Side-chain swaps in a minibinder against a Maritimibacter gene transfer agent family protein

The site on this gene transfer agent family protein from Maritimibacter posed a mixed chemical problem: a binder had to cover helices rich in leucine and methionine while accommodating nearby acidic side chains and polar loops. All structures and binding outcomes described here were computed, not measured.

Target sequence: MGKGMDPRSRKTFEADGKTWTLQFTTNALVELEEAVGKKIDAFLEAESHSLKDLRTMFWAGLIEHHPEVTQKQAGDIIDAAGGLEAIMGIINGAMTASLPEADAEDGSKGGAVGNGKAAA

Starting binder, with 90 residues and three helices: MSFRERAIIVLIAMKILLMMLRFYVASGSASEEQIERYERALEVLEEHEEELEREAEEDEEDARQWSIISGTIKRIKRKARRLLRRLRSQ

Modelled complex:
């Protein structure tokens, strides 16, 4: 039932004069697991991650739309995009956007009456 | 997307959020608006976590997979909350 894939499940950004598309699909997770050489659960349980680990996560998100990008090229793209700090926000956004809607039937929206919920 | 894949995505997203928080704690420069944004991001991930927990209560295989990964999610979440508290006191 994947007609008209949710455009919010992917993120685009510009680096090195080119538009890149980052998307974490089922295939991206498979490729990540193969690249790190261990089960994804074990990889994520580590207390800290190296710059290589972050580059590999980023690379995995690129291959669905840019299958020819190597991990070395992913590093070059990180540099052109503004470094690891810039890319972490992009990766986090793409990961979160790939998740289906979490609220099934509960209309609770945080409860605060702040200025964020004026209309509807 | 399968239950396992969604749980892994939540775990990855929380892990990256924790890394972002560590960066801002070290730099000492997060604004209140940035802190609120990160708190909201954590709340969104928590909503997904709660949905996965609810689904795990309805299916034995999902419960089994959840039992493997949920401890790590909770540990990362606890660390993230601690860092958010530190950012607010800076």
């Amino acid at each position: 039932m994947g007609k008209g894939m949710d455009p919010r499940s992917r993120k685009t950004f510009e680096a090195d004069g080119k538009t890149w598309t980052l998307q974490f699909t089922t295939n991206a997770l498979v490729e990540l697991e193969e690249a790190v050489g261990k089960k994804i659960d074990a990889f994520l349980e580590a207390e800290s991650h190296s710059l290589k680990d972050l580059r590999t996560m980023f690379w995995a998100g690129l291959i669905e739309h840019h299958p020819e990008v190597t991990q070395k090229q992913a590093g070059d793209i990180i540099d052109a995009a503004g470094g690891l700090e810039a890319i972490m926000g992009i990766i986090n956004g793409a990961m979160t956007a790939s998740l289906p809607e979490a609220d099934a039937e509960d209309g609770s929206k945080g409860g605060a009456v702040g200025n964020g919920k004026a209309a509807a | 997307m399968s239950f396992r894949e969604r749980a892994i995505i939540v775990l990855i997203a929380m892990k990256i959020l924790l890394m972002m928080l560590r960066f801002y704690v070290a730099s000492g420069s997060a604004s209140e608006e940035q802190i609120e944004r990160y708190e909201r991001a954590l709340e969104v991930l928590e909503e997904h976590e709660e949905e996965l927990e609810r689904e795990a209560e309805e299916d034995e295989e999902d419960a089994r997979q959840w039992s493997i990964i949920s401890g790590t999610i909770k540990r990362i979440k606890r660390k993230a909350r601690r860092l958010l508290r530190r950012l607010r006191s800076q």

Each variant was built on and compared with the baseline, the best design up to that point. Residues belong to the binder unless identified as the target's.

The first variant combined p.Met1Tyr, p.Lys15Asp and p.Leu17Tyr. Met1 rested on target Thr25. In helix 1, Lys15 hydrogen-bonded to the backbone of target Ala46 and lay against target His49, while Leu17 grazed target Asn92. The swaps were predicted to weaken affinity. No reliable binding geometry emerged, possibly because aspartate cannot donate lysine's hydrogen bond.

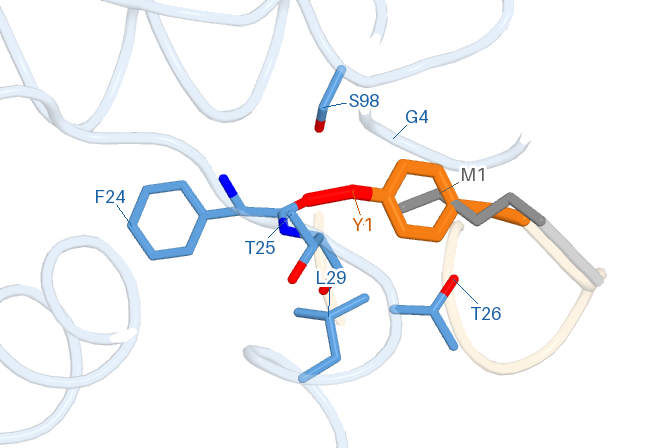
The p.Met1Tyr swap near target Thr25 and Thr26, with the old side chain gray, the new one orange and target residues blue. Here and below, any dashes link polar atoms that lie close in one sampled model; some don't hold up in repeat predictions, and the text doesn't count them.

The swap p.Ser89Ala altered a helix 3 residue with no lasting target contact. Modelled in complex, the variant seemed about as good a binder as the baseline, which was retained. Ala89 likewise stayed off the interface.

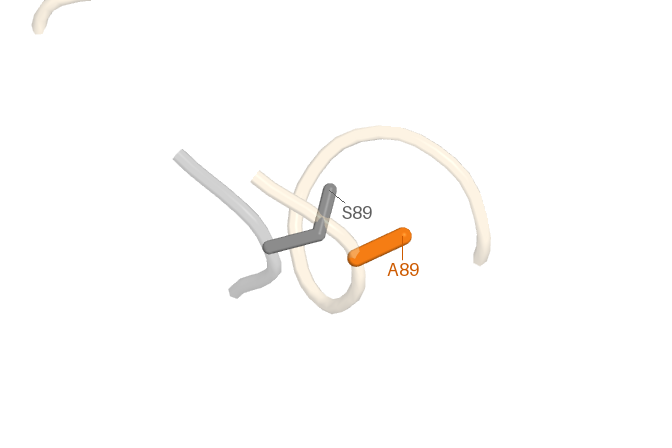
The p.Ser89Ala swap, with no target residue close enough to draw.

Next, p.Arg22Ile replaced a helix 1 residue that brushed target Glu47, and p.His48Leu a helix 2 residue lying against target Leu99 and Ala102. The predicted effect was neutral, and neither was kept. Ile22 made no steady contact, while Leu48 met target Leu99 and Glu101, suggesting that leucine could supply similar packing. Lys15 added hydrogen bonds to target His49 and the target Phe43 backbone.

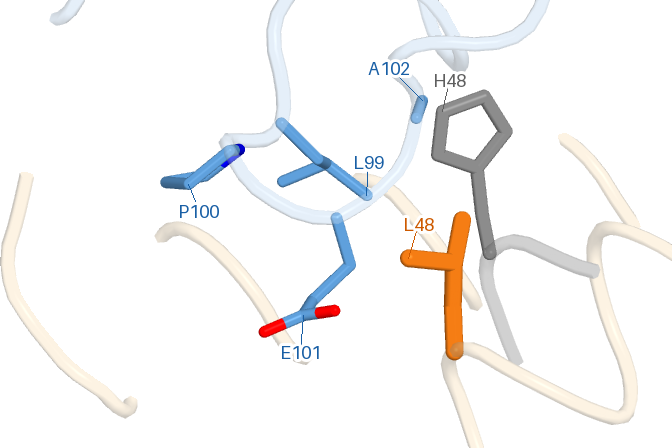
The p.His48Leu swap beside target Leu99, Pro100, Glu101 and Ala102.

In helix 1, p.Ile8Thr was paired with p.Phe23Tyr. Ile8 had packed against target Ile40, and Phe23 had just reached target Glu85. The prediction was a loss of affinity. The binder could not be placed with confidence. A smaller, polar threonine may suit that hydrophobic contact poorly, although the swaps were not separated.

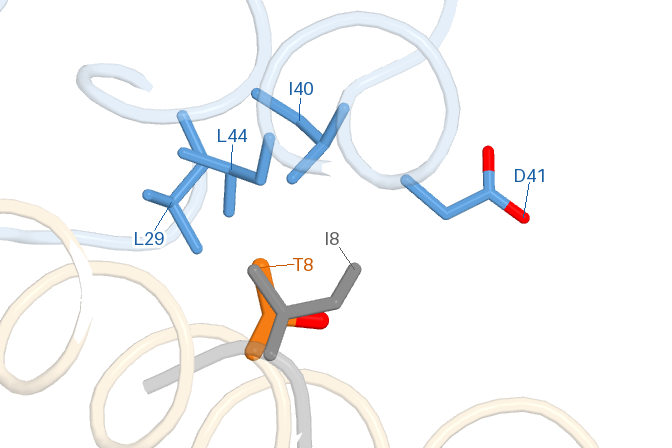
The p.Ile8Thr swap near target Leu29, Ile40 and Leu44.

Another variant joined p.Leu11Met, at a helix 1 contact with target Leu44, to p.Arg54Ala, off the interface in helix 2. The interface was expected to become weaker. No dependable pose was found, and a poorer fit of flexible methionine was only one possible cause.

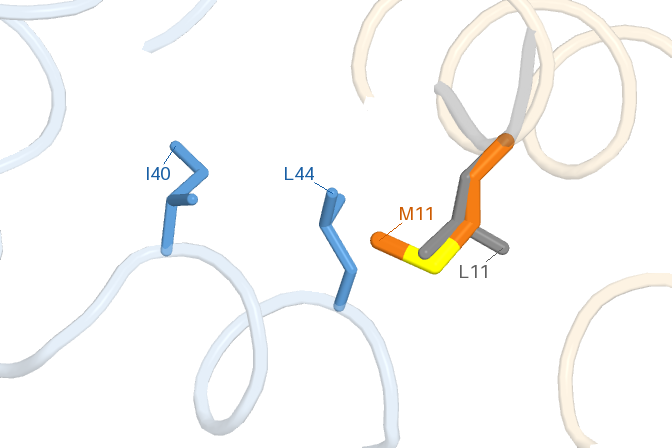
The p.Leu11Met swap, overlaid on the baseline pose, near target Ile40 and Leu44.

The swaps p.Arg4Asn, p.Lys15Glu and p.Ile16Pro all fell in helix 1. Arg4 had formed a salt bridge with target Asp41, Lys15 had engaged the target loop at Ala46 and His49, and Ile16 had rested on target Met88 and Ile91. With these introduced, the modelled complex was weaker. Its geometry was uncertain, and lost positive charge or a helix-breaking proline could each have been responsible.

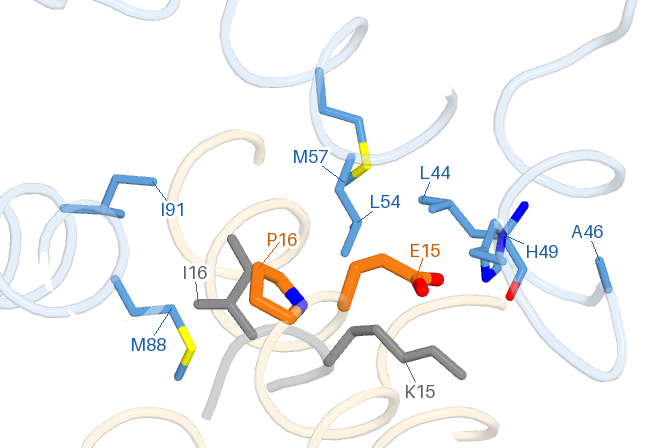
The p.Lys15Glu and p.Ile16Pro swaps near target Ala46, His49, Met88 and Ile91.

The combination of p.Phe23Tyr with p.Leu45Lys and p.Glu51Ala in helix 2 changed residues that only skimmed target Glu85, Thr96 and Ala102, respectively. It lowered predicted affinity. No convincing arrangement emerged, which such light contacts did not explain.

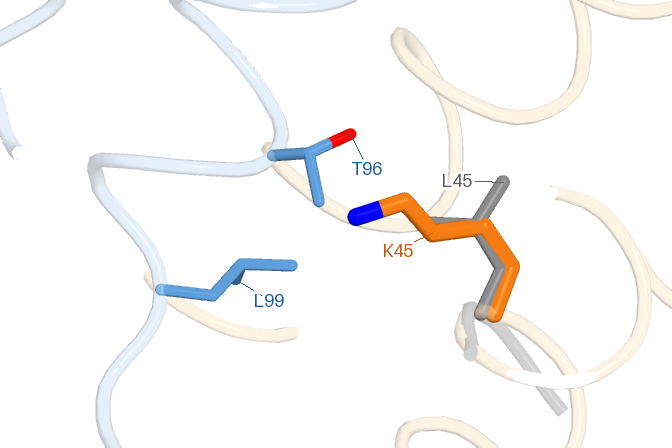
The p.Leu45Lys swap, overlaid on the baseline pose, near target Thr96 and Leu99.

On its own, p.Lys15Arg changed the residue touching target Ala46 and His49. The modelled variant appeared to be a weaker binder and had no well-defined pose. Positive charge was apparently insufficient: this target loop may accommodate lysine's compact ammonium group better than arginine's broad guanidinium group.

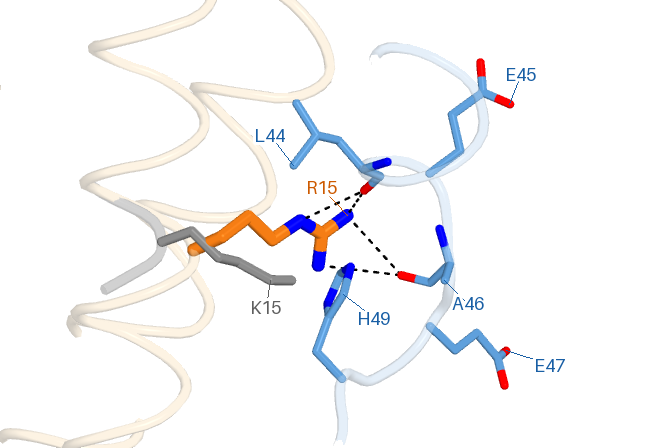
The p.Lys15Arg swap beside target Leu44, Ala46 and His49.

The swap p.Glu5Pro came with p.Leu45Ile and p.Glu51Asp. Glu5, early in helix 1, had hydrogen-bonded to target Thr26 and packed against it and target Leu29, while the others grazed target Thr96 and Ala102. The computed verdict was neutral, and the baseline stood. Pro5 kept only target Leu29, and Ile45 and Asp51 remained peripheral. Proline is often tolerated in a helix's first turn, and the hydrogen bond seemed dispensable here.

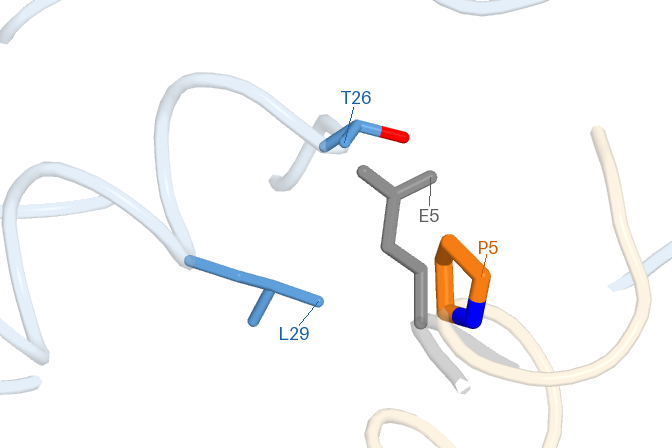
The p.Glu5Pro swap beside target Thr26 and Leu29.

The pair p.Ile9Thr and p.Met20Tyr altered helix 1, where Ile9 contacted target Leu29, Met95 and Leu99, and Met20 covered target Met88 and Gly89. Predicted affinity fell, and the new contacts could not be assigned. Threonine may have been too polar for its surroundings, or tyrosine too bulky against the target helix.

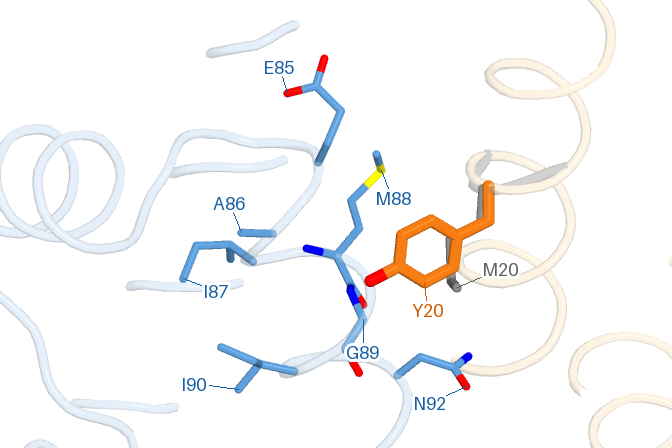
The p.Met20Tyr swap, overlaid on the baseline pose, near target Met88, Gly89 and Asn92.

The swap p.Glu5Asp shortened the side chain touching target Thr26 and Leu29, while its partner p.Gln65Asp changed a helix 3 residue without steady contacts. The interface was predicted to become far stronger, and this variant became the baseline. Asp5 still bonded to target Thr26 and touched target Leu29, and Asp65 stayed clear. Ile8 moved from target Ile40 to Leu44, and Lys15 gained hydrogen bonds to target His49 and the target Phe43 backbone. The shorter acid may have seated helix 1 better, but neither swap was isolated, and the same rearrangements had accompanied the neutral variant containing p.His48Leu.

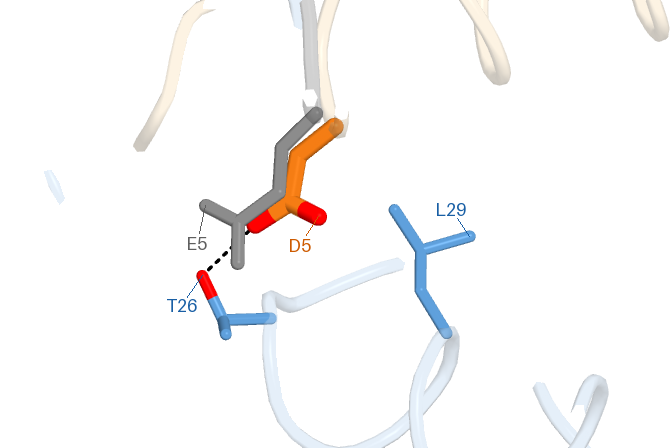
The p.Glu5Asp swap beside target Thr26 and Leu29.

On this background came p.Asp5Ser, p.Arg6Pro and p.Lys15Ser. Asp5 had bonded to target Thr26, Arg6 had lain along target Leu99 and Pro100, and Lys15 had bonded to target His49 and the backbone of target Phe43, Leu44 and Ala46. The resulting complex was computed to be far weaker, with no trustworthy pose. Ser15 was probably too short to replace lysine's bonds, and Pro6 may have distorted the helix.

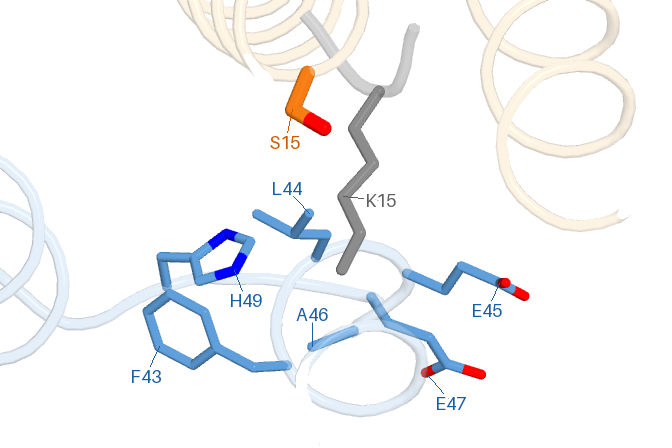
The p.Lys15Ser swap near target Phe43, Leu44, Ala46 and His49.

The swap p.Ile16Val, at the contact with target Met88 and Ile91, was coupled with p.Asp62Tyr, off the interface in helix 3. Together they greatly weakened predicted affinity. Val16 kept both neighbors and Tyr62 found none, but the binder shifted and Lys15 lost its bonds to target Phe43 and His49.

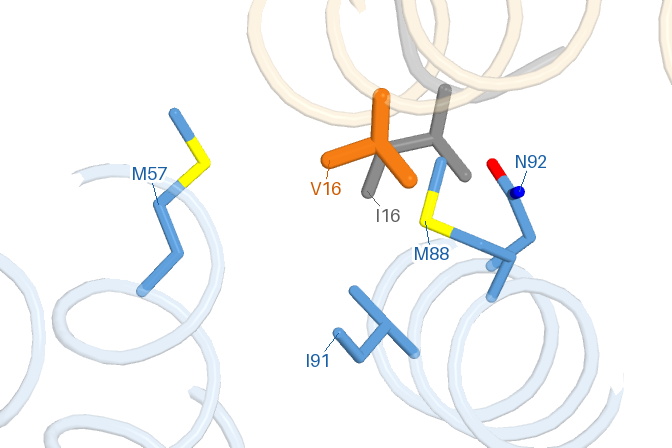
The p.Ile16Val swap among target Met57, Met88, Ile91 and Asn92.

Made alone, p.Ile16Val removed a single carbon from that same contact. In the model, this variant also seemed a far weaker binder. Val16 touched target Met88 but no longer Ile91, and Arg4 lost a salt bridge with target Glu33. Valine was thus sufficient for the predicted loss, probably because it underfilled a hydrophobic pocket.

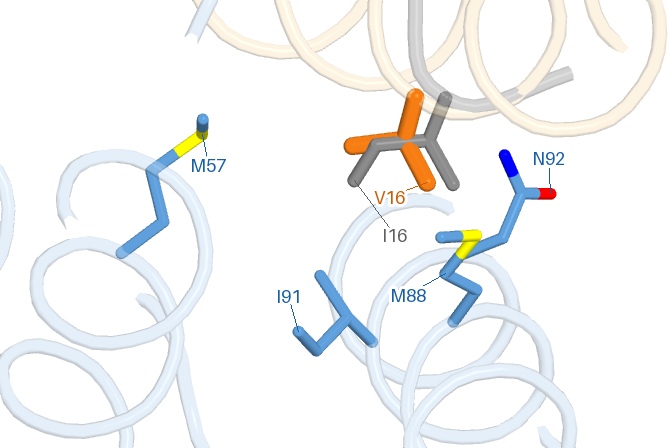
The p.Ile16Val swap near target Met88 and Ile91.

The swap p.Ile12Phe enlarged a helix 1 residue lying against target Met57 and Met95. The prediction was strongly unfavorable. Phe12 additionally reached target Leu29, Leu32 and Leu44, yet Arg4 lost its salt bridge and Lys15 its bond to the target Phe43 backbone. The ring may have gained its contacts by displacing the rest of the helix.

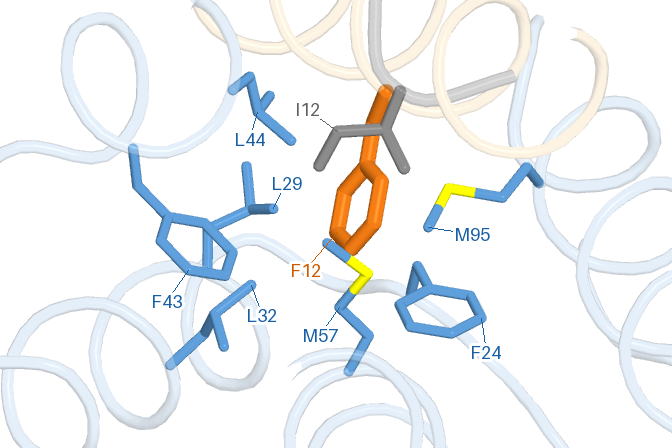
The p.Ile12Phe swap among target Leu29, Leu32, Leu44, Met57 and Met95.

In helix 2, p.Ala41Asn replaced a residue with no persistent target contact. Predicted affinity rose, and the swap joined the baseline. Asn41 hydrogen-bonded to target Asn92 and Thr96, and the Ala13 backbone also bonded to target Asn92. The amide apparently reached polar partners unavailable to alanine's methyl group.

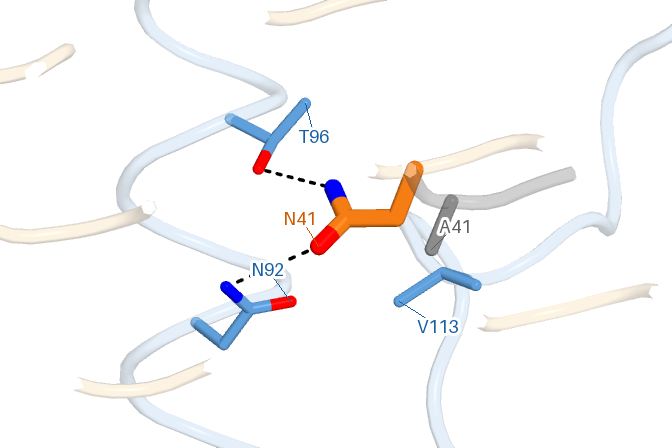
The p.Ala41Asn swap near target Asn92 and Thr96.

The swap p.Ile16Val was then combined with p.Glu51Gln and p.Ala63Gly. Ile16 now contacted target Leu54, Met88, Ile91 and Asn92, whereas the other two had no steady partners. The interface was expected to become much weaker. Val16 retained only target Ile91, Gln51 brushed target Asp103, and Gly63 remained uninvolved, a pattern again consistent with an underfilled pocket.

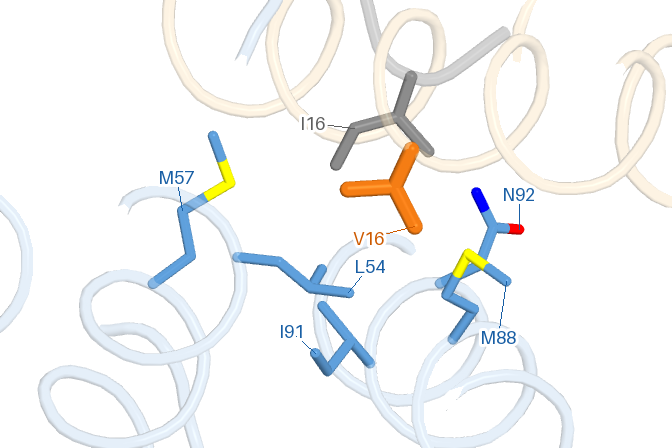
The p.Ile16Val swap among target Leu54, Met88, Ile91 and Asn92.

Another variant carried p.Ile12Leu, p.Tyr38Val and p.Asp62Tyr. Ile12 had packed against target Phe43, Met57 and Met95, while Tyr38 in helix 2 and Asp62 lacked stable contacts. With these swaps the modelled complex was tighter, and all three were kept. Leu12 met target Leu32 and Met95, Ala13 gained target Met95, and Ile8 moved to target Leu29. Val38 and Tyr62 stayed off the interface, so leucine's different branching was a plausible but unproven cause.

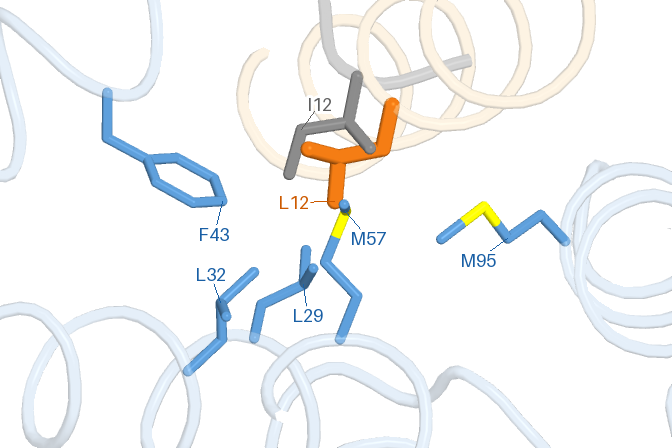
The p.Ile12Leu swap among target Leu32, Phe43, Met57 and Met95.

That variant was the best overall and was predicted to bind far better than the starting design. It carried p.Glu5Asp, p.Ile12Leu, p.Tyr38Val, p.Ala41Asn, p.Asp62Tyr and p.Gln65Asp.

Final sequence: MSFRDRAIIVLLAMKILLMMLRFYVASGSASEEQIERVERNLEVLEEHEEELEREAEEDEEYARDWSIISGTIKRIKRKARRLLRRLRSQ

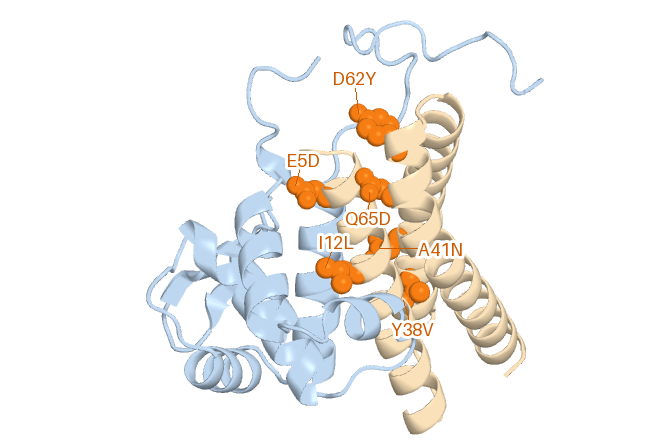
The final complex, with the target pale blue, the binder pale orange and side chains that differ from the start as orange spheres.

The predictions favored a closely fitted hydrophobic face on helix 1, with isoleucine at position 16 against target Met88 and Ile91 and a medium-sized aliphatic residue such as leucine at position 12 against target Met95, supported by Ile8, Ile9, Leu11 and Met20. Lysine was preferred at position 15, bonding to target His49 and the nearby backbone. Around this core, the best model placed Asp5 at target Thr26, Arg4 at target Glu33, and Arg75 and Lys79 at target Glu47. Asparagine was favored at position 41, although its hydrogen bonds were not among the final contacts. The predictions argued most directly against valine at 16, phenylalanine at 12 and arginine at 15. Combined swaps also cautioned, less conclusively, against acidic or short residues at 15, threonine on the hydrophobic face and proline in the middle of helix 1.